Target, the ribonuclease VapC from Actinomycetota: MIALAASVLIAALDVRDAHHAAAAALPETHADRPFVIGPVNRAEILISPTRAGQLEEFVGALTAMGVVEPSFPADASMRLAELRVATGQRIPDCCVLLTAQQSGAAVASFDGRLRSAARDLGLAVLPDDEDPGVEV

Starting design, a 92-residue minibinder: MKKYYVVFYKDEEGRLKVALVEAENVEDVLEKFPNAEEVVELPSEATMRRIAWAFVSELGALFHPIDGATVVEADKEGFEKHKEIVKRVLSR

Predicted complex (target, then binder):
Amino acid sequence: MIALAASVLIAALDVRDAHHAAAAALPETHADRPFVIGPVNRAEILISPTRAGQLEEFVGALTAMGVVEPSFPADASMRLAELRVATGQRIPDCCVLLTAQQSGAAVASFDGRLRSAARDLGLAVLPDDEDPGVEV
Amino acid sequence: MKKYYVVFYKDEEGRLKVALVEAENVEDVLEKFPNAEEVVELPSEATMRRIAWAFVSELGALFHPIDGATVVEADKEGFEKHKEIVKRVLSR
Repeated sequence: MIALAASVLIAALDVRDAHHAAAAALPETHADRPFVIGPVNRAEILISPTRAGQLEEFVGALTAMGVVEPSFPADASMRLAELRVATGQRIPDCCVLLTAQQSGAAVASFDGRLRSAARDLGLAVLPDDEDPGVEV
Repeated sequence: MKKYYVVFYKDEEGRLKVALVEAENVEDVLEKFPNAEEVVELPSEATMRRIAWAFVSELGALFHPIDGATVVEADKEGFEKHKEIVKRVLSR
């Protein structure tokens, strides 16, 4: 499983994003692994399509892409507080880490701080440091 | 048991559409899409996900659920671009 930061999906959907090529390439080597996104991070992505009146169609696109939303565990609030204290990450990024832990997933992110926090927790990160990055 | 298809068709109003379909066989697909101009069987669900990612990331595709399928409506230029994506993904 691969747990997505909101910015990864945003980058995949925006040709002008500095990370677009890297984000759009994730399914080339990982399409056989489910993509997961936590409720908070999915909500971040859904704000724009909700404002535009395109929510149902956008949810349909995420479903076709194989992006699923696992529920938070019953103790999510306590675990997010622990992650916040342990990593110093903002709550939305703690939600990415929690989703990855709950799902046994790698973390997909371009943010160096979140990637480092994930590694410190023993989580794999994607893309790999040696994978093609953002085209300059 | 389940198979995966891309269906290129025109609806009753002549609008060009592309469907990503999960079905038991091609006969079930043709019952759902009697106007199908082309039906492409995909080797796996992973291939269908790669096609969907490319549709969304390259073309900004939005999907409408209909009768157990997810459907993209396209103009003529977009319809041909979707065909090109499918050919590209399958050539790998």

The site was a largely helical surface of the target, nonpolar around Leu13, Phe35, Ala61 and Met65, with acidic side chains at Glu28 and Glu57. The binder's second helix laid Ala52, Trp53 and Val56 against target Met65, and the following loop brought Leu62 and Phe63 onto the target's helical stretch from Gln54 to Ala64. All structures and outcomes described here were computed predictions, not laboratory measurements. Each mutant was built on and compared with the best design so far, called the reference.

The first mutant had tyrosine in place of Ser57, a second-helix residue that only grazed target Ala12, Val15, His20 and Ala24. The mutation was predicted to weaken binding. The tyrosine rested against target His20, but its ring may have been too large for the space beside the two alanines.

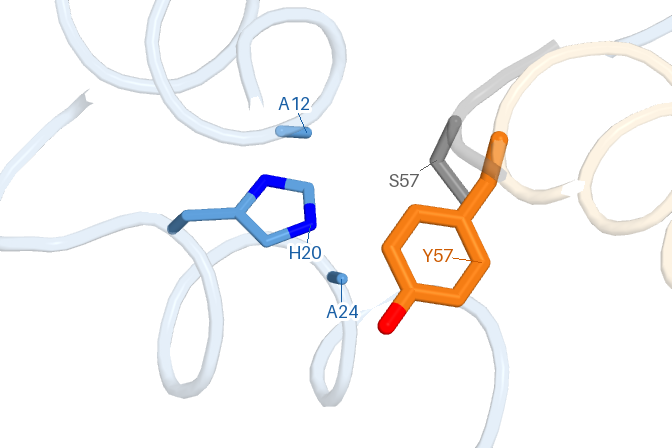
Tyrosine (orange) in place of binder Ser57 (gray), with target Ala12, His20 and Ala24 (blue). Throughout, dashed lines are the polar contacts of just the one model drawn; the text goes by what most predictions agree on, which may be fewer bonds.

The second mutant had phenylalanine in place of Thr70, which lay on the binder's fifth strand and scarcely reached target Ala64. Predicted affinity increased, and this mutant became the reference. The ring covered target Gly60, Thr63 and Ala64, whose small size probably left a flat surface suited to an aromatic group. The gain came although binder Arg49 lost its hydrogen bond to the backbone of target Ala31.

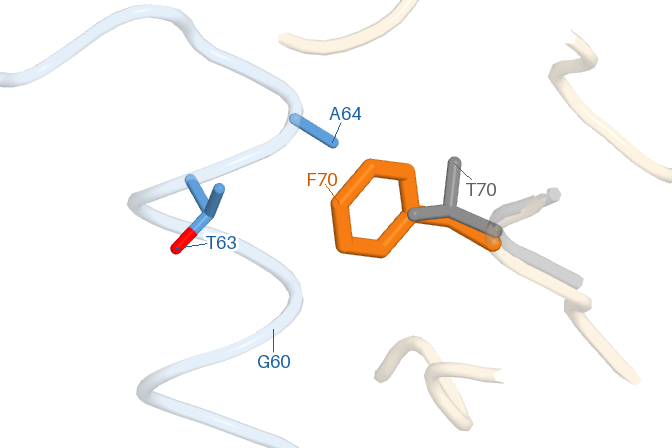
Phenylalanine in place of binder Thr70, with target Gly60, Thr63 and Ala64.

Histidine was next put in place of Arg49, a second-helix residue lying against target Met65 and Gly66. Predicted affinity was essentially unchanged, and the reference was kept. Histidine preserved those contacts, which may explain the tolerance, though binder Arg50 no longer touched target Ala31.

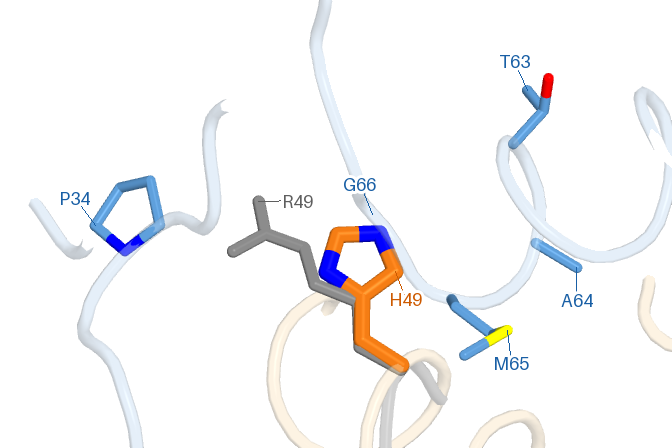
Histidine in place of binder Arg49, with target Pro34, Met65 and Gly66.

The fourth mutant had leucine in place of Val56, which contacted target Leu13 and Met65 from the same helix. This was predicted to destabilize the complex. Leucine touched the same residues, so the contacts did not explain the loss.

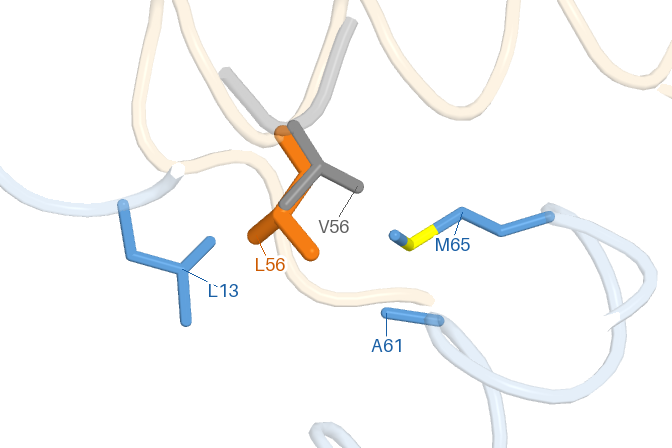
Leucine in place of binder Val56, with target Leu13, Ala61 and Met65.

The fifth mutant combined histidine in place of Arg50, phenylalanine in place of Leu62 and arginine in place of His64. Arg50 had touched target Ala31, Leu62 target Gln54, Glu57 and Phe58, and His64, on the fourth strand, target Glu57. The combination was predicted to impair binding. His50 met target Glu28, Phe62 kept the leucine's partners, and Arg64 formed a salt bridge with target Glu57. The new charge pair was evidently not enough, but no single mutation could be blamed.

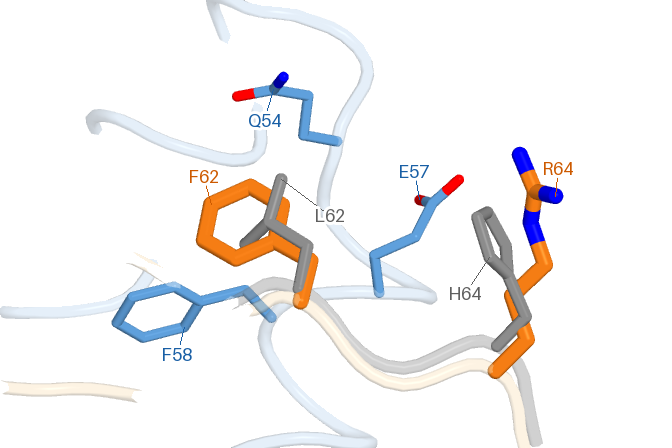
Phenylalanine and arginine in place of binder Leu62 and His64, with target Gln54, Glu57 and Phe58.

The sixth mutant had isoleucine in place of Val56, leucine in place of Phe63 and tyrosine in place of Phe70. Val56 had touched target Leu13 and Met65, and Phe70 target Gly60, Thr63 and Ala64. Phe63 had covered target Gly60, Ala61 and Ala64 and shared a backbone-to-backbone hydrogen bond with target Glu57. Predicted affinity decreased sharply. Ile56 additionally reached target Ala61, but Tyr70 lost target Thr63, and Leu63 lost the hydrogen bond and kept only glancing contacts. Binder Leu62 also left target Glu57 and Phe58, suggesting that the loop had loosened.

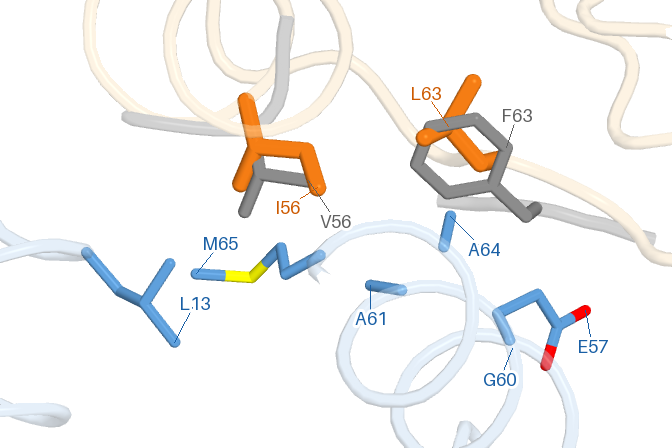
Leucine and isoleucine in place of binder Phe63 and Val56, with target Leu13, Glu57, Ala61 and Met65.

The seventh mutant had arginine in place of Val56, asparagine in place of Ser57 and methionine in place of Phe63, altering residues that faced target Met65, Ala12 and Ala61, respectively. It was predicted to destabilize the complex severely. Arg56 extended to target Phe58, which binder Leu62 lost, and Asn57 made only marginal contact. Met63 kept the backbone hydrogen bond but left target Gly60 and Ala64 uncovered. Both the missing ring and a charge among nonpolar residues were plausible costs.

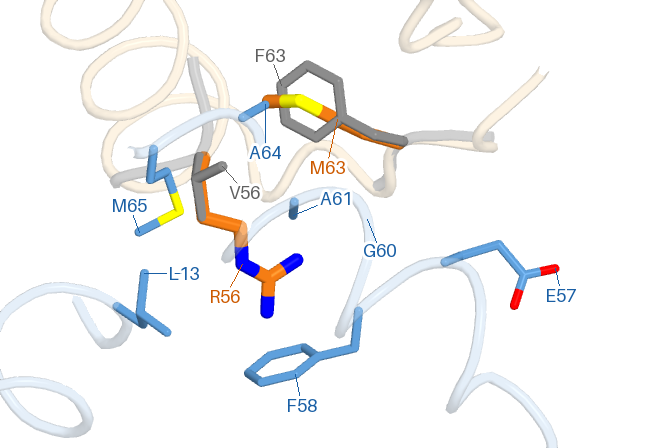
Methionine and arginine in place of binder Phe63 and Val56, with target Leu13, Glu57, Phe58, Ala61 and Met65.

Serine was then put in place of His64, which had rested against target Glu57. Predicted binding stayed about the same, and the mutation was not carried forward. Serine hardly reached the glutamate, suggesting that this contact mattered little, although gains elsewhere may have compensated: binder Ala46 met target Asp32, and binder Arg49 regained its hydrogen bond to target Ala31.

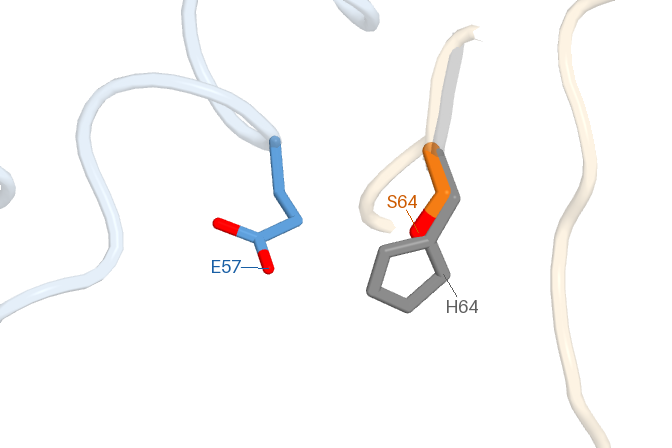
Serine in place of binder His64, with target Glu57.

The ninth mutant had valine in place of Met48, leucine in place of Arg49 and threonine in place of Leu62. On the second helix, Met48 had brushed target Ala64 and Arg49 had touched target Met65 and Gly66, while Leu62 had met target Gln54, Glu57 and Phe58. These mutations were predicted to weaken binding greatly. The binder could not be placed reliably on the target, leaving no contacts to interpret.

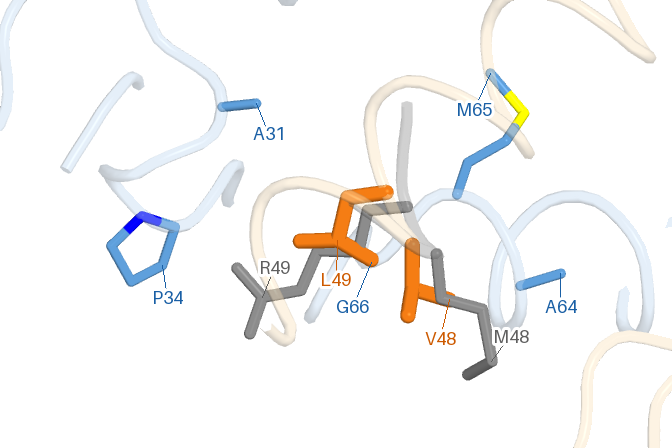
Leucine and valine in place of binder Arg49 and Met48, with target Ala31, Ala64, Met65 and Gly66.

The tenth mutant had glutamine in place of Arg50, alanine in place of Leu62 and tryptophan in place of Phe70, at positions facing target Ala31, Phe58 and Thr63, respectively. Predicted affinity decreased steeply. Gln50 gained a hydrogen bond to the backbone of target Pro27, and Trp70 kept the phenylalanine's contacts, whereas Ala62 only skimmed target Glu57. The shortened loop side chain was the likeliest cause, though it was not tested alone.

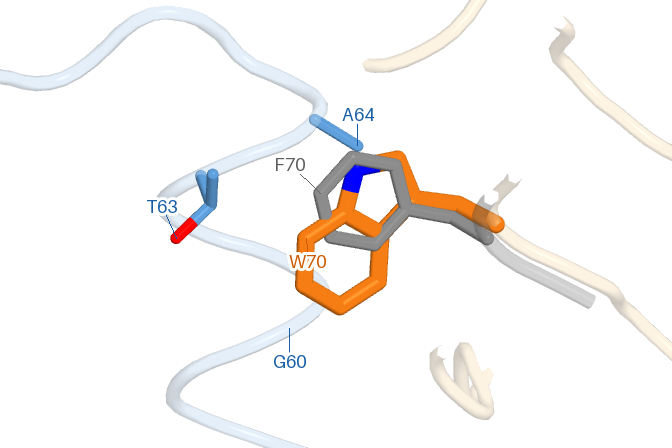
Tryptophan in place of binder Phe70, with target Gly60, Thr63 and Ala64.

The eleventh mutant had phenylalanine in place of Leu62, glutamine in place of Phe63 and asparagine in place of His64, residues that together had lined the target from Gln54 to Ala64. It was predicted to impair binding severely. Phe62 retained only target Phe58, the other two hardly met target Glu57, and binder Trp53 lost its hydrogen bond to the backbone of target Met65. A polar amide at position 63 was probably a poor match for the glycine and alanine surface, though the other mutations may have contributed.

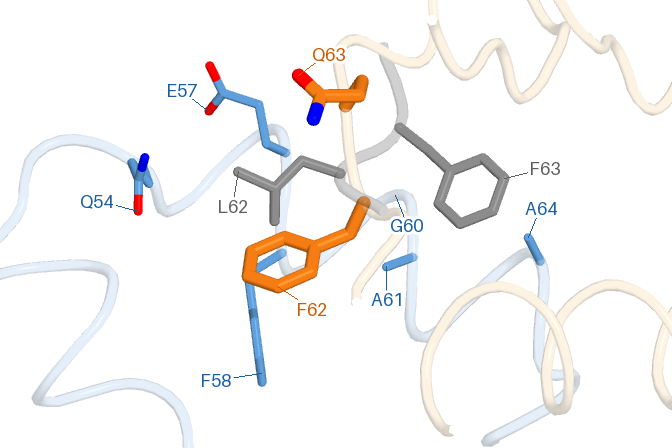
Phenylalanine and glutamine in place of binder Leu62 and Phe63, with target Gln54, Glu57, Phe58 and Ala61.

Tyrosine alone was then put in place of Phe63, the ring over target Gly60, Ala61 and Ala64. This was predicted to destabilize the complex. Tyr63 lost both target Ala64 and the backbone hydrogen bond with target Glu57, suggesting that accommodating the hydroxyl shifted the loop.

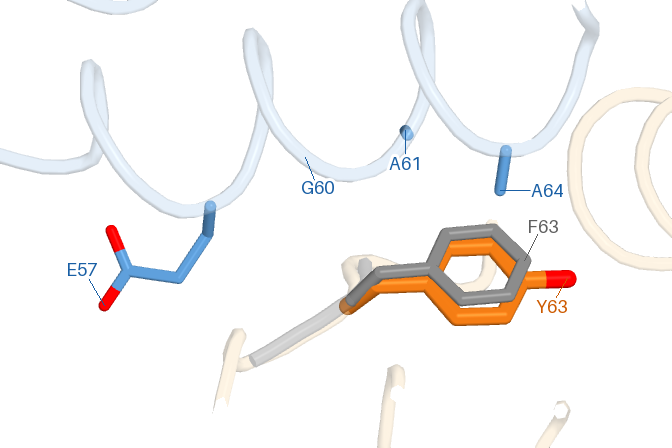
Tyrosine in place of binder Phe63, with target Glu57, Gly60, Ala61 and Ala64.

The thirteenth mutant had lysine in place of Arg15, threonine in place of Ser57 and aspartate in place of His64. Arg15, on the second strand, had no persistent target contact, Ser57 had grazed the target around Ala12 and Ala24, and His64 had touched target Glu57. The set was predicted to strengthen binding, and all three mutations entered the reference. Thr57 settled against both alanines, while Lys15 and Asp64 made no lasting contact. Binder Pro65 gained target Glu57, but binder Val56 lost target Leu13, and binder Leu62 lost target Glu57 and Phe58. Threonine's extra methyl group may have filled a small gap, although its effect was not isolated.

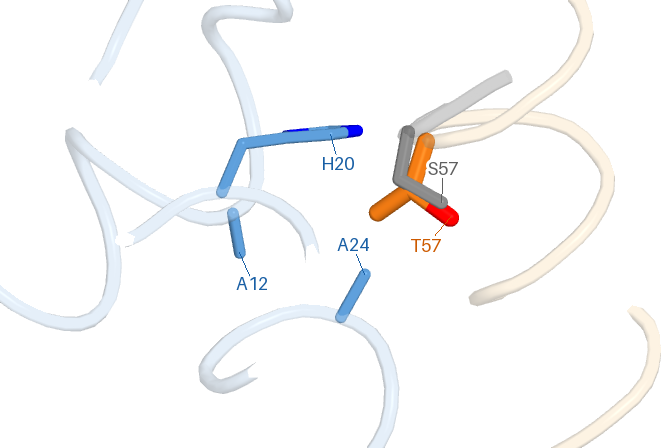
Threonine in place of binder Ser57, with target Ala12, His20 and Ala24.

The fourteenth mutant had phenylalanine in place of Tyr4, glutamine in place of Pro65 and alanine in place of Val72. Of these strand residues, only Pro65 had consistently touched the target, at Glu56 and Glu57. The mutant was predicted to stabilize the complex and became the reference. Gln65 lay against target Gly60, while Phe4 and Ala72 stayed off the interface. Binder Trp53, Val56 and Leu62 gained target Ala24, Ala61 and Gln54, respectively, and binder Arg50 lost a salt bridge with target Glu28. The binder may have reseated slightly, but no one mutation could be credited.

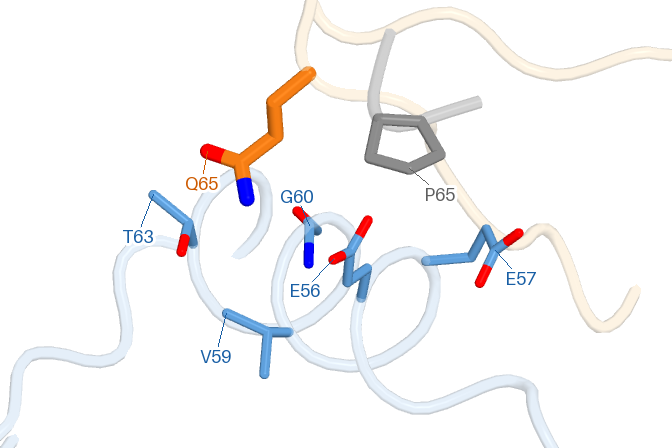
Glutamine in place of binder Pro65, with target Glu56, Glu57 and Gly60.

The fifteenth mutant had lysine in place of Arg49, threonine in place of Arg50 and phenylalanine in place of Leu62. In this reference, Arg49 hydrogen-bonded to the backbone of target Ala31 and touched target Met65 and Gly66. Arg50 lay on target Pro27 and Ala31, and Leu62 again met target Gln54, Glu57 and Phe58. Predicted affinity decreased greatly. Phe62 kept the leucine's partners, but Lys49 retained only target Gly66 and Thr50 nearly lost contact. Poorer helix packing was a plausible cause, though a cost from Phe62 could not be excluded.

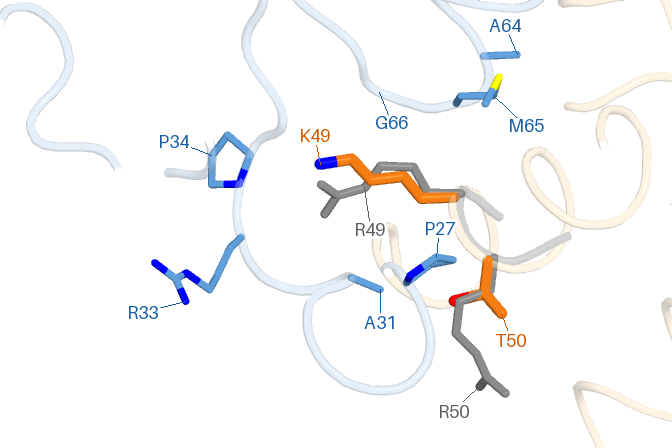
Lysine and threonine in place of binder Arg49 and Arg50, with target Pro27, Ala31, Met65 and Gly66.

The sixteenth mutant had isoleucine in place of Val40, asparagine in place of Arg49 and tyrosine in place of Phe70. Val40, on the third strand, had lain off the interface, Arg49 had bonded to target Ala31, and Phe70 had covered target Thr63 and Ala64. The combination was predicted to weaken binding. Asn49 bonded instead to the backbone of target Ala64, binder Ala46 lost target Ala31, and contacts at the other two positions were unchanged. Reduced anchoring at target Ala31 may have contributed.

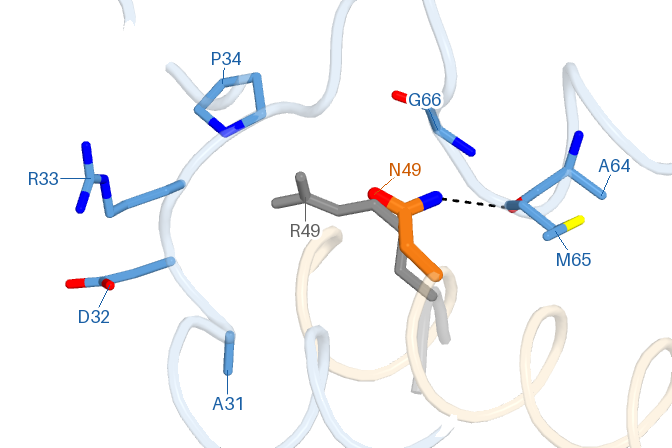
Asparagine in place of binder Arg49, with target Ala31, Ala64, Met65 and Gly66.

The seventeenth mutant had threonine in place of Phe63, which still covered target Gly60, Ala61 and Ala64 and bonded to the backbone of target Glu57. This single mutation was predicted to impair binding severely. The threonine touched only target Gly60, and binder Phe70 exchanged target Thr63 for Ala61. A small, branched side chain apparently could neither cover the flat patch nor position the backbone for its hydrogen bond.

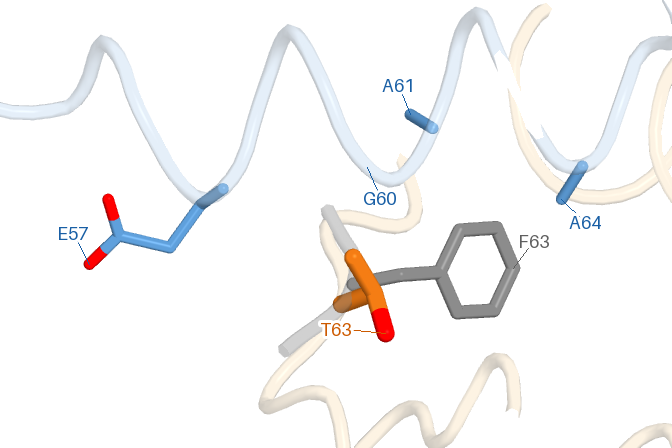
Threonine in place of binder Phe63, with target Glu57, Gly60, Ala61 and Ala64.

The best design was the fourteenth mutant, which differed from the start by Phe4, Lys15, Thr57, Asp64, Gln65, Phe70 and Ala72. Its interface was modelled with confidence, and its predicted affinity was far higher than that of the starting design.

Final sequence: MKKFYVVFYKDEEGKLKVALVEAENVEDVLEKFPNAEEVVELPSEATMRRIAWAFVTELGALFDQIDGAFVAEADKEGFEKHKEIVKRVLSR

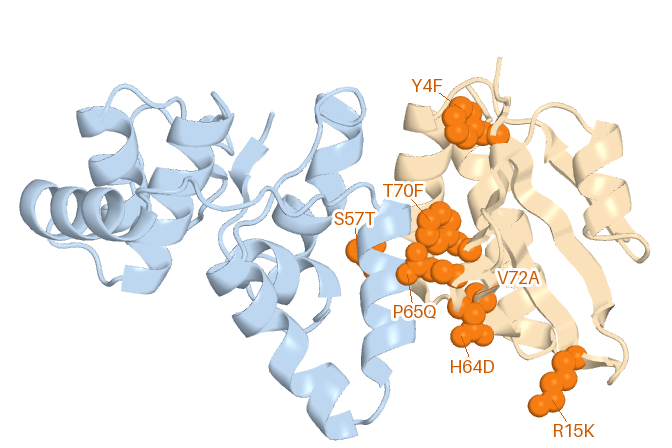
The final complex, with the target in pale blue, the binder in pale orange and side chains that differ from the start as orange spheres.

Overall, the predictions favored close nonpolar packing on this target. The clearest preferences were for phenylalanine at binder positions 63 and 70, covering the flat patch of target Gly60, Ala61, Thr63 and Ala64. Even tyrosine lowered predicted affinity at position 63. Leucine appeared best at position 62, although it was only changed alongside other residues. On the second helix, the favored design kept Trp53, which was never varied, and Val56 against target Met65, with a small threonine at position 57 facing target Ala12 and Ala24. Its long Arg49 and Arg50 side chains reached target Ala31, though histidine was tolerated at position 49.

The predictions disfavored leucine at binder position 56, tyrosine at 57, and designs with shorter or more polar side chains at 62 and 63. They gave no support for pursuing a salt bridge from position 64, since serine was tolerated there and the best design placed aspartate near target Glu57 despite their like charges.